# Editing a minibinder against a viral coil-containing protein

Tryptophan is the most distinctive residue of this site, recurring along helices otherwise rich in alanine and charged side chains. The target is a coil-containing protein from an unclassified Caudoviricetes virus, possibly a single domain of it, and the binder is an 89-residue helical minibinder.

Target: MITVTLQQIKHARPCEGGWKKVLKANGGSKADFNKPFPLVSILDSNDLDDTLWVISSVKSMREHDEIWRKFSSWCALQNIDKISEYCSSEDYKLIVNWLETNDPDLRESAESAARSAAESAWSAAWSAARSAAESAAESAARSAARSAAWSARSAAESAWSAARSAWSAAESAQEKKLRDLLGGE

Starting binder: MSAAAVANFLNHPSFMLSDPSIGSIPRNRRIQKRLDKVYERFKKAGQQDEFFQLLAESLETFKGKTPDEIAEEKFKLIDEMEKIVKELE

A model of the two together, with the target as the first chain:
């Protein structure tokens, strides 16, 4: 069971809103600032973001760096299919193997392959955005609110709505995974 | 505006694969949450086209940069969008 104290959190200078929630959950005005409590409880009193903030900001959390690396690798793996077209099958397998094992012998080669694949994906996104910006500049020369404008907006809003749904699903999955890792300690 | 460009900006795998540190996760989530709040302000003002235009134009600033530098550019973009939407409200 990974634990933390209110004193450790306070020392890291938390935001007022997050601090009030964790303080209230741990005794409020009667809190014992040196009493250890389960880190996982912050998922319930606060949220995933505040829990991740404690993990990254409270110095004693570094004692558990292996667990945090495991969580980070798992998060990266949830998006691995998005780079498959930007790297060879050999590089893809190398990246997956490194993320699944955290084998230090694989790290340098896997990170290099991941950066190359990410840069290729980024370059493709850049080319698409440049083409869209050129089209938008031509449309901006016309009067707004035309049928072309509403058609382009509809596609962009659909992509934005899909991204919001993906963020929400990722948050839920990340919370569940972190709870499993923290509860198994 | 290309739907692919918007999707790639928001779900780009490079941020998860090239910077797998535990600290990058809350940073990326904060960026996503702030950007979503700014989008809602633009939408309430009827200015979604301006939001998507700013988003698309910003992708040029990420070329050749590290994950930390890209995160800084994203925070700068959000700050700029907040200033713009404040004038539109």
């Amino acid at each position: 069971m990974i634990t933390v104290t209110l004193q450790q959190i306070k020392h890291a200078r938390p935001c007022e809103g997050g601090w009030k929630k964790v303080l209230k959950a741990n005794g409020g005005s009667k809190a014992d600032f040196n009493k250890p409590f389960p880190l996982v409880s912050i998922l319930d009193s606060n949220d995933l973001d505040d829990t991740l903030w404690v993990i990254s900001s409270v110095k004693s959390m570094r004692e558990h760096d292996e667990i945090w690396r495991k969580f980070s690798s798992w998060c990266a793996l949830q998006n691995i299919d998005k780079i498959s077209e930007y790297c060879s099958s050999e590089d893809y397998k190398l990246i997956v193997n490194w993320l699944e094992t955290n084998d230090p012998d694989l790290r340098e080669s896997a990170e290099s392959a991941a950066r190359s694949a990410a840069e290729s994906a980024w370059s493709a996104a850049w080319s698409a955005a440049r083409s869209a910006a050129e089209s938008a500049a031509e449309s901006a020369a016309r009067s707004a609110a035309r049928s072309a404008a509403w058609s382009a907006r509809s596609a962009a809003e659909s992509a934005w709505s899909a991204a919001r749904s993906a963020w929400s699903a990722a948050e839920s999955a990340q919370e569940k995974k972190l709870r499993d890792l923290l509860g198994g300690e | 505006m290309s739907a692919a460009a918007v999707a790639n900006f928001l779900n780009h795998p490079s941020f998860m694969l090239s910077d797998p540190s535990i600290g990058s996760i809350p940073r990326n989530r904060r960026i996503q949450k702030r950007l979503d709040k700014v989008y809602e302000r633009f939408k309430k003002a009827g200015q979604q086209d301006e939001f998507f235009q700013l988003l698309a134009e910003s992708l040029e600033t990420f070329k050749g940069k590290t994950p930390d530098e890209i995160a800084e550019e994203k925070f700068k973009l959000i700050d700029e969008m907040e200033k713009i939407v404040k004038e539109l409200e």

All structures and binding outcomes here are computed, not measured. Each design is compared with the template, the best binder so far. Edited positions belong to the binder, and the residues they contact belong to the target.

## L17→K/Y39→R/F51→D/I70→P

Against the target, L17→K/Y39→R/F51→D/I70→P is predicted to perform far worse than the template. Originally, L17 rests against target A76, I80, I83 and L99, Y39 and F51 against W160, and I70 against W122. The variant cannot be placed reliably. Three charges at nonpolar contacts and a proline in helix 4 are all plausible causes.

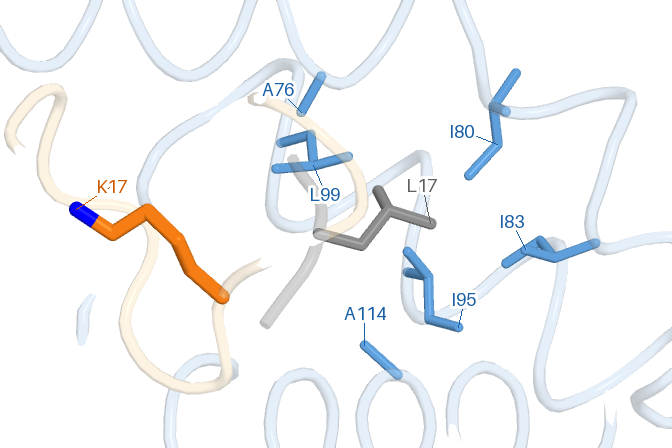
L17→K overlaid on the earlier pose near target A76, I80, I83 and L99, with the old side chain gray, the new orange and target residues blue. These views use one predicted model apiece and draw its polar contacts as dashes; the discussion ignores those that don't recur across predictions.

## S14→L/F15→L/L17→Y/L59→F

As a result of S14→L/F15→L/L17→Y/L59→F, predicted affinity holds. Neither new leucine in helix 1 makes a lasting contact, and Y17 trades the hydrophobic patch for target A114. F59 keeps the contacts with W122 and W126. The contacts do not explain why the losses are tolerated.

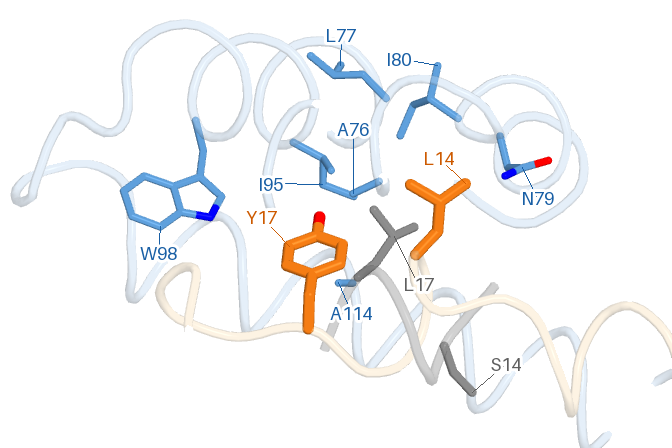
L17→Y and S14→L near target A76, I80 and A114.

## M16→L/P26→L

The M16→L/P26→L variant is predicted to be a far better binder than the template, and replaces it. L16 keeps methionine's contacts with target C75 and A76. In helix 2, P26 reaches only target L52, whereas L26 also meets D49 and W53. Leucine probably covers this surface more fully and suits a helix better. However, the pose also shifts, adding contacts at the start of helix 1, and neither edit is tested alone.

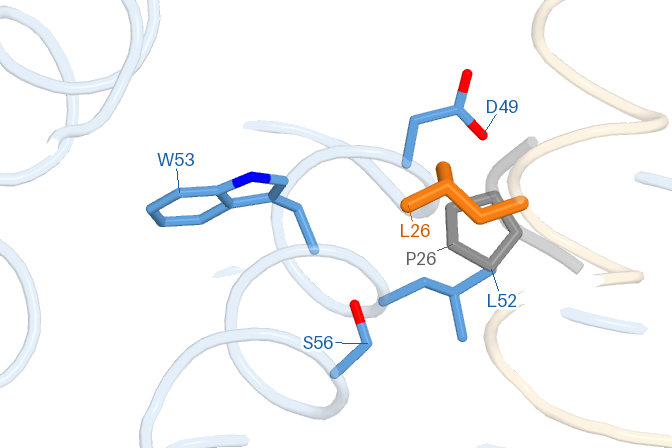
P26→L beside target D49, L52 and W53.

## I22→S/L26→R

The I22→S/L26→R variant performs far worse than the template in the prediction. I22, in helix 2, sits among target L52, I55, W68 and F71 and forms a backbone hydrogen bond to S72. Serine retains only L52. R26 still meets L52 and W53 and hydrogen-bonds to the D49 backbone, while the pose shifts. Emptying the hydrophobic pocket is the likelier cause, though the new charge may contribute.

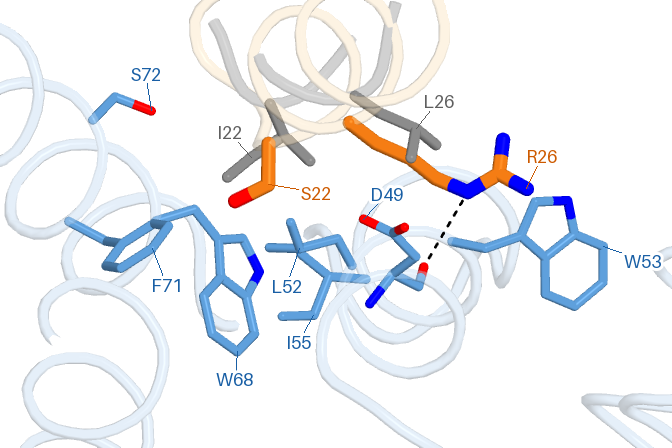
I22→S and L26→R among target L52, W53, I55, W68 and F71.

## P13→E/L26→F

With P13→E/L26→F, computed affinity stays about level. E13, in helix 1, exchanges proline's packing against target N79 and K82 for a salt bridge to K82. F26 touches the same three residues as leucine, suggesting room for either large hydrophobic side chain.

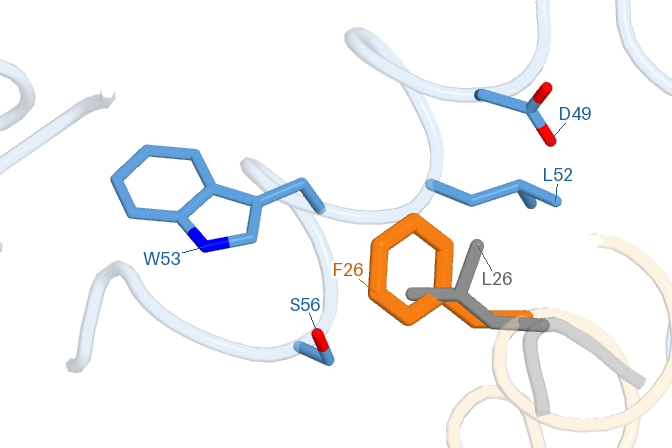
L26→F beside target D49, L52 and W53.

## S2→W/Q32→M/D36→I/F51→L

The S2→W/Q32→M/D36→I/F51→L variant is expected to be a worse binder than the template. Position 2 moves from target A132 to A152, and M32 keeps glutamine's contact with W167. I36 adds packing against W160 but forfeits the salt bridge to R164, while L51 loses phenylalanine's contact with W160. The added hydrophobic surface apparently fails to offset these losses.

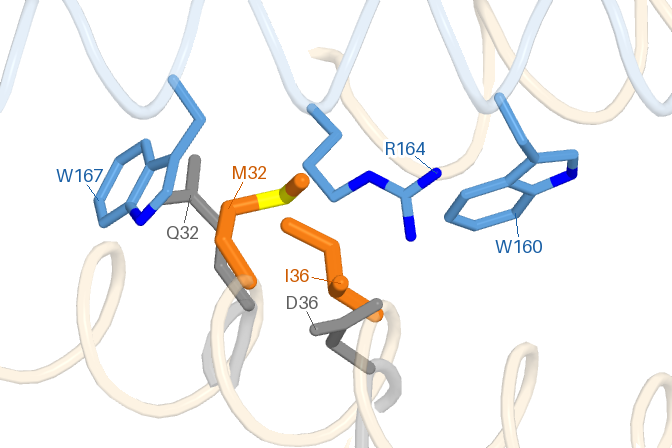
D36→I and Q32→M near target W160, R164 and W167.

## E60→R/K65→R

Against the target, E60→R/K65→R is predicted to perform on par with the template. In helix 3, R60 gives up the salt bridge to target R130 and lies against W126, which may compensate. Loop position 65 only grazes W122 as lysine and has no lasting contact as arginine.

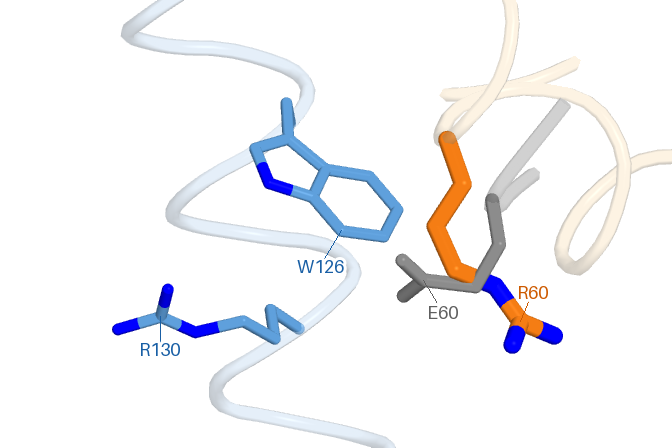
E60→R near target W126 and R130.

## L10→A

As a result of L10→A, modelled affinity holds. L10, in helix 1, has no stable contact in the template. In a shifted pose, A10 touches target W167 and forms a backbone hydrogen bond to it. Nearby gains and losses seem to balance, so bulk here appears dispensable.

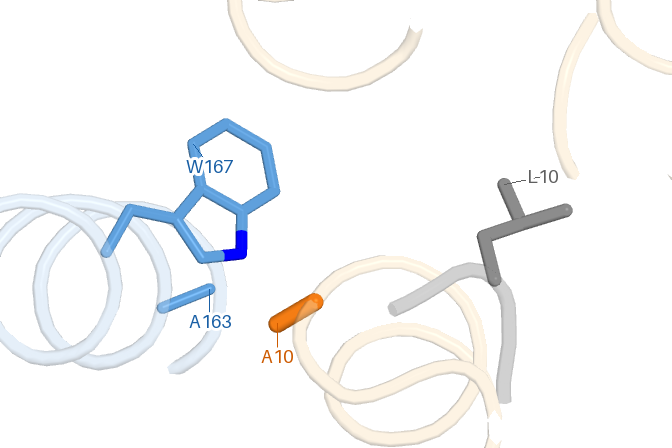
L10→A near target A163 and W167, with the old binder overlaid on the new pose.

## F9→V/Q53→N

The F9→V/Q53→N variant is predicted to be about as good a binder as the template. F9 lies against target W122, A125 and W126, whereas valine only brushes W122. Binder H12 gains packing and a hydrogen bond at W122, perhaps compensating. Position 53, in helix 3, is peripheral in both forms.

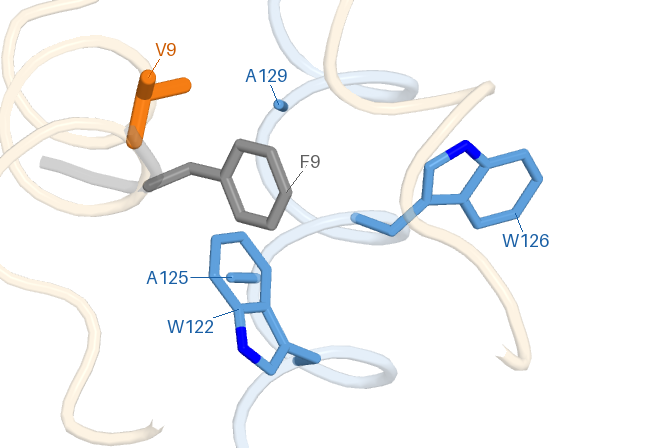
F9→V near target W122, A125 and W126.

## L16→M/I25→V/R29→N/Q53→K

In the prediction, L16→M/I25→V/R29→N/Q53→K performs on par with the template. M16 only skims target A76, and V25 keeps C75 while trading F71 and S72 for L52. N29 replaces arginine's salt bridges to D49 and E171 with hydrogen bonds to D49 and Q174, so a neutral polar group may suffice there. K53 makes no stable contact.

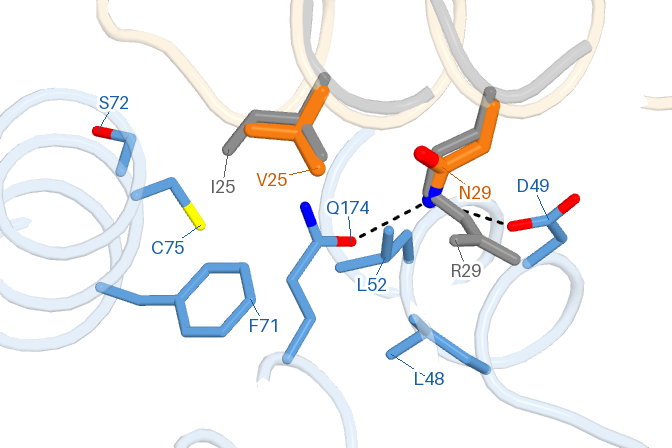
R29→N and I25→V near target D49, L52, C75 and Q174.

## A5→I/L10→A/S14→A/R29→N

With A5→I/L10→A/S14→A/R29→N, predicted affinity increases, and this design becomes the template. I5 and A14 keep their predecessors' contacts with target A129 and A118, and A10 has no lasting partner. N29 again swaps salt bridges for hydrogen bonds to D49 and Q174. More nonpolar side chains at 5 and 14 may suit the alanine-rich surface, but no single edit can be credited.

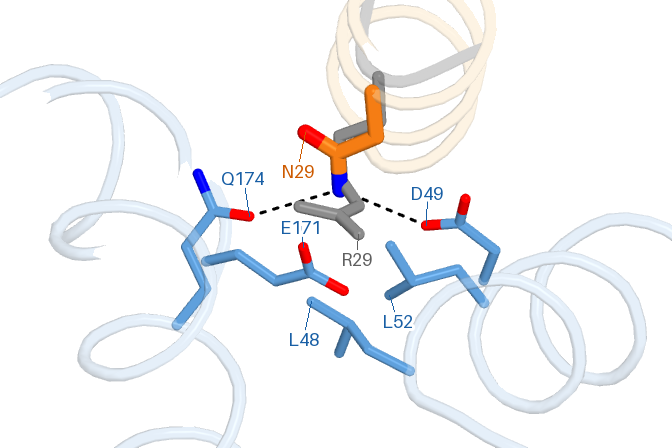
R29→N near target D49, E171 and Q174.

## A14→V

The A14→V variant is a better predicted binder than the template and is carried forward. Alanine touches only target A118, whereas valine also reaches K82. Binder N8 gains packing against A125 and W126 and a hydrogen bond to the W126 backbone. Valine probably fits the space between two target helices, where the longer leucine finds no stable contact in an earlier design.

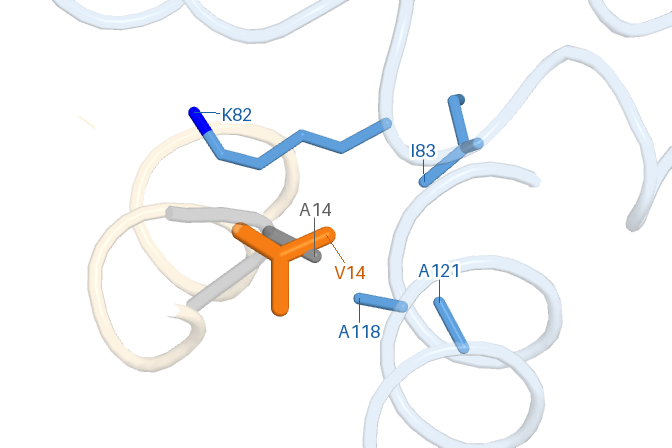
A14→V near target K82 and A118.

## N11→H/K63→R

Against the target, N11→H/K63→R is expected to match the template. H11 loses asparagine's contact with target A125. In the loop, R63 keeps lysine's packing against W126 but approaches the like-charged R130. Neither change appears to matter much.

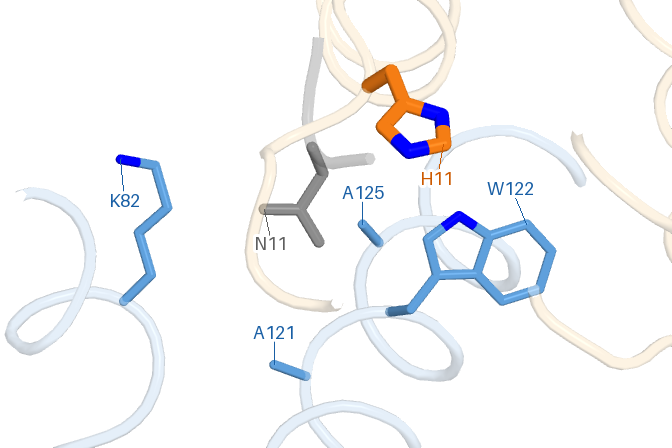
N11→H near target W122 and A125.

## A56→S/E60→D

As a result of A56→S/E60→D, computed affinity holds. Position 56, in helix 3, only grazes target A133 in either form. D60 preserves the salt bridge to R130, so the shorter acid appears to reach well enough.

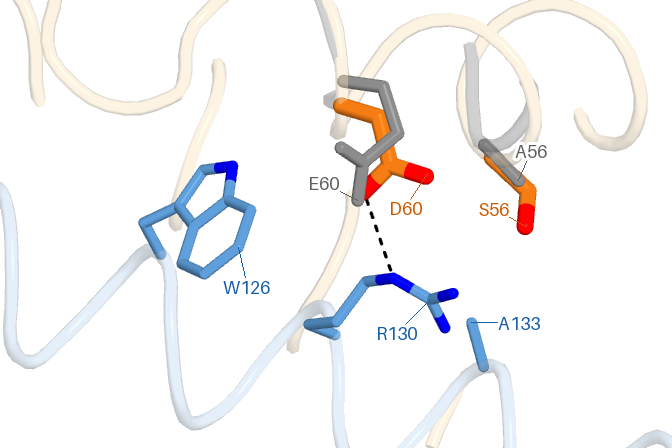
E60→D and A56→S near target R130 and A133.

## L16→N/I25→V/N29→R/K74→M

The L16→N/I25→V/N29→R/K74→M variant is predicted to be a far worse binder than the template. N16 loses leucine's contact with target A76, V25 loses F71, and position 74, in helix 4, loses a marginal contact with W122. R29 restores the salt bridges to D49 and E171. Because V25 and R29 both occur in tolerated designs, polar N16 is a reasonable suspect. Binder D19 also nears the like-charged target E111, and binder N8 loses its hydrogen bond.

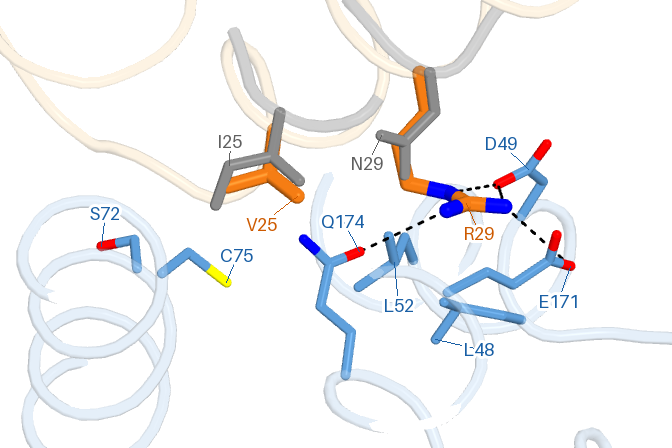
N29→R and I25→V near target D49, C75, E171 and Q174.

## S2→D/V14→S/L17→I/K74→M

The S2→D/V14→S/L17→I/K74→M variant is modelled to perform worse than the template. I17 retains leucine's contacts with target A76, N79, I80 and I83, while positions 2 and 74 have marginal contacts at most. S14 keeps A118 but loses K82, and binder N8 loses its hydrogen bond to W126. This reverses the gains seen with valine and points to position 14, although the edit is not isolated.

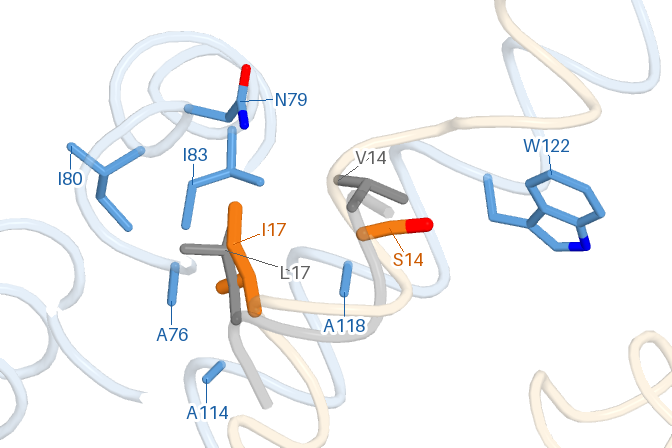
L17→I and V14→S near target A76, I80, I83 and A118.

## What the predictions favor

The best design is the A14→V variant, which differs from the start by A5→I/L10→A/S14→V/M16→L/P26→L/R29→N. It is predicted to bind far better than the starting binder, and its interface is modelled with confidence.

Final binder: MSAAIVANFANHPVFLLSDPSIGSILRNNRIQKRLDKVYERFKKAGQQDEFFQLLAESLETFKGKTPDEIAEEKFKLIDEMEKIVKELE

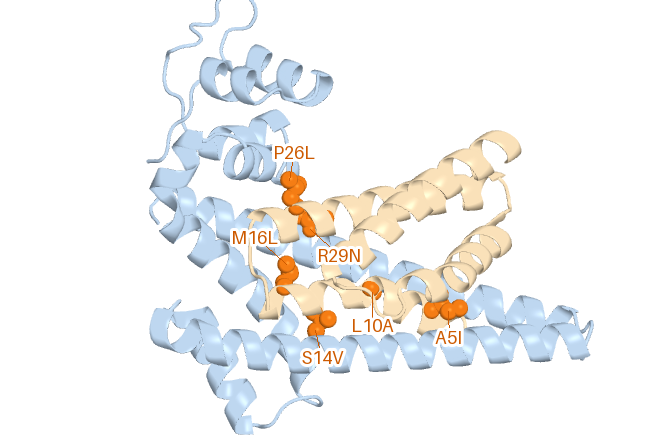
The final complex, with the target pale blue, the binder pale orange and side chains that differ from the start as orange spheres.

The predictions favor hydrophobic side chains matched to the available space. In helix 2, binder I22 fills the pocket of target L52, I55, W68 and F71, and position 26 takes leucine or phenylalanine against L52 and W53. In helix 1, valine suits position 14 between target K82 and A118, with the clearest single-edit support, while leucines at 16 and 17 cover the surface around A76. Binder Y39, F51 and F52 supply aromatic packing against target W160.

Among polar contacts, the best design keeps binder D36 paired with target R164, and binder N29 bonded to target D49 and Q174. Binder positions 9, 10 and 60 appear tolerant, and additional salt bridges bring no clear predicted benefit.

The changes to avoid, all inferred from combined edits, are small polar residues at 14, 16 or 22, charges at 17, 39 or 51, proline in helix 4, and loss of the acid at 36 together with the ring at 51.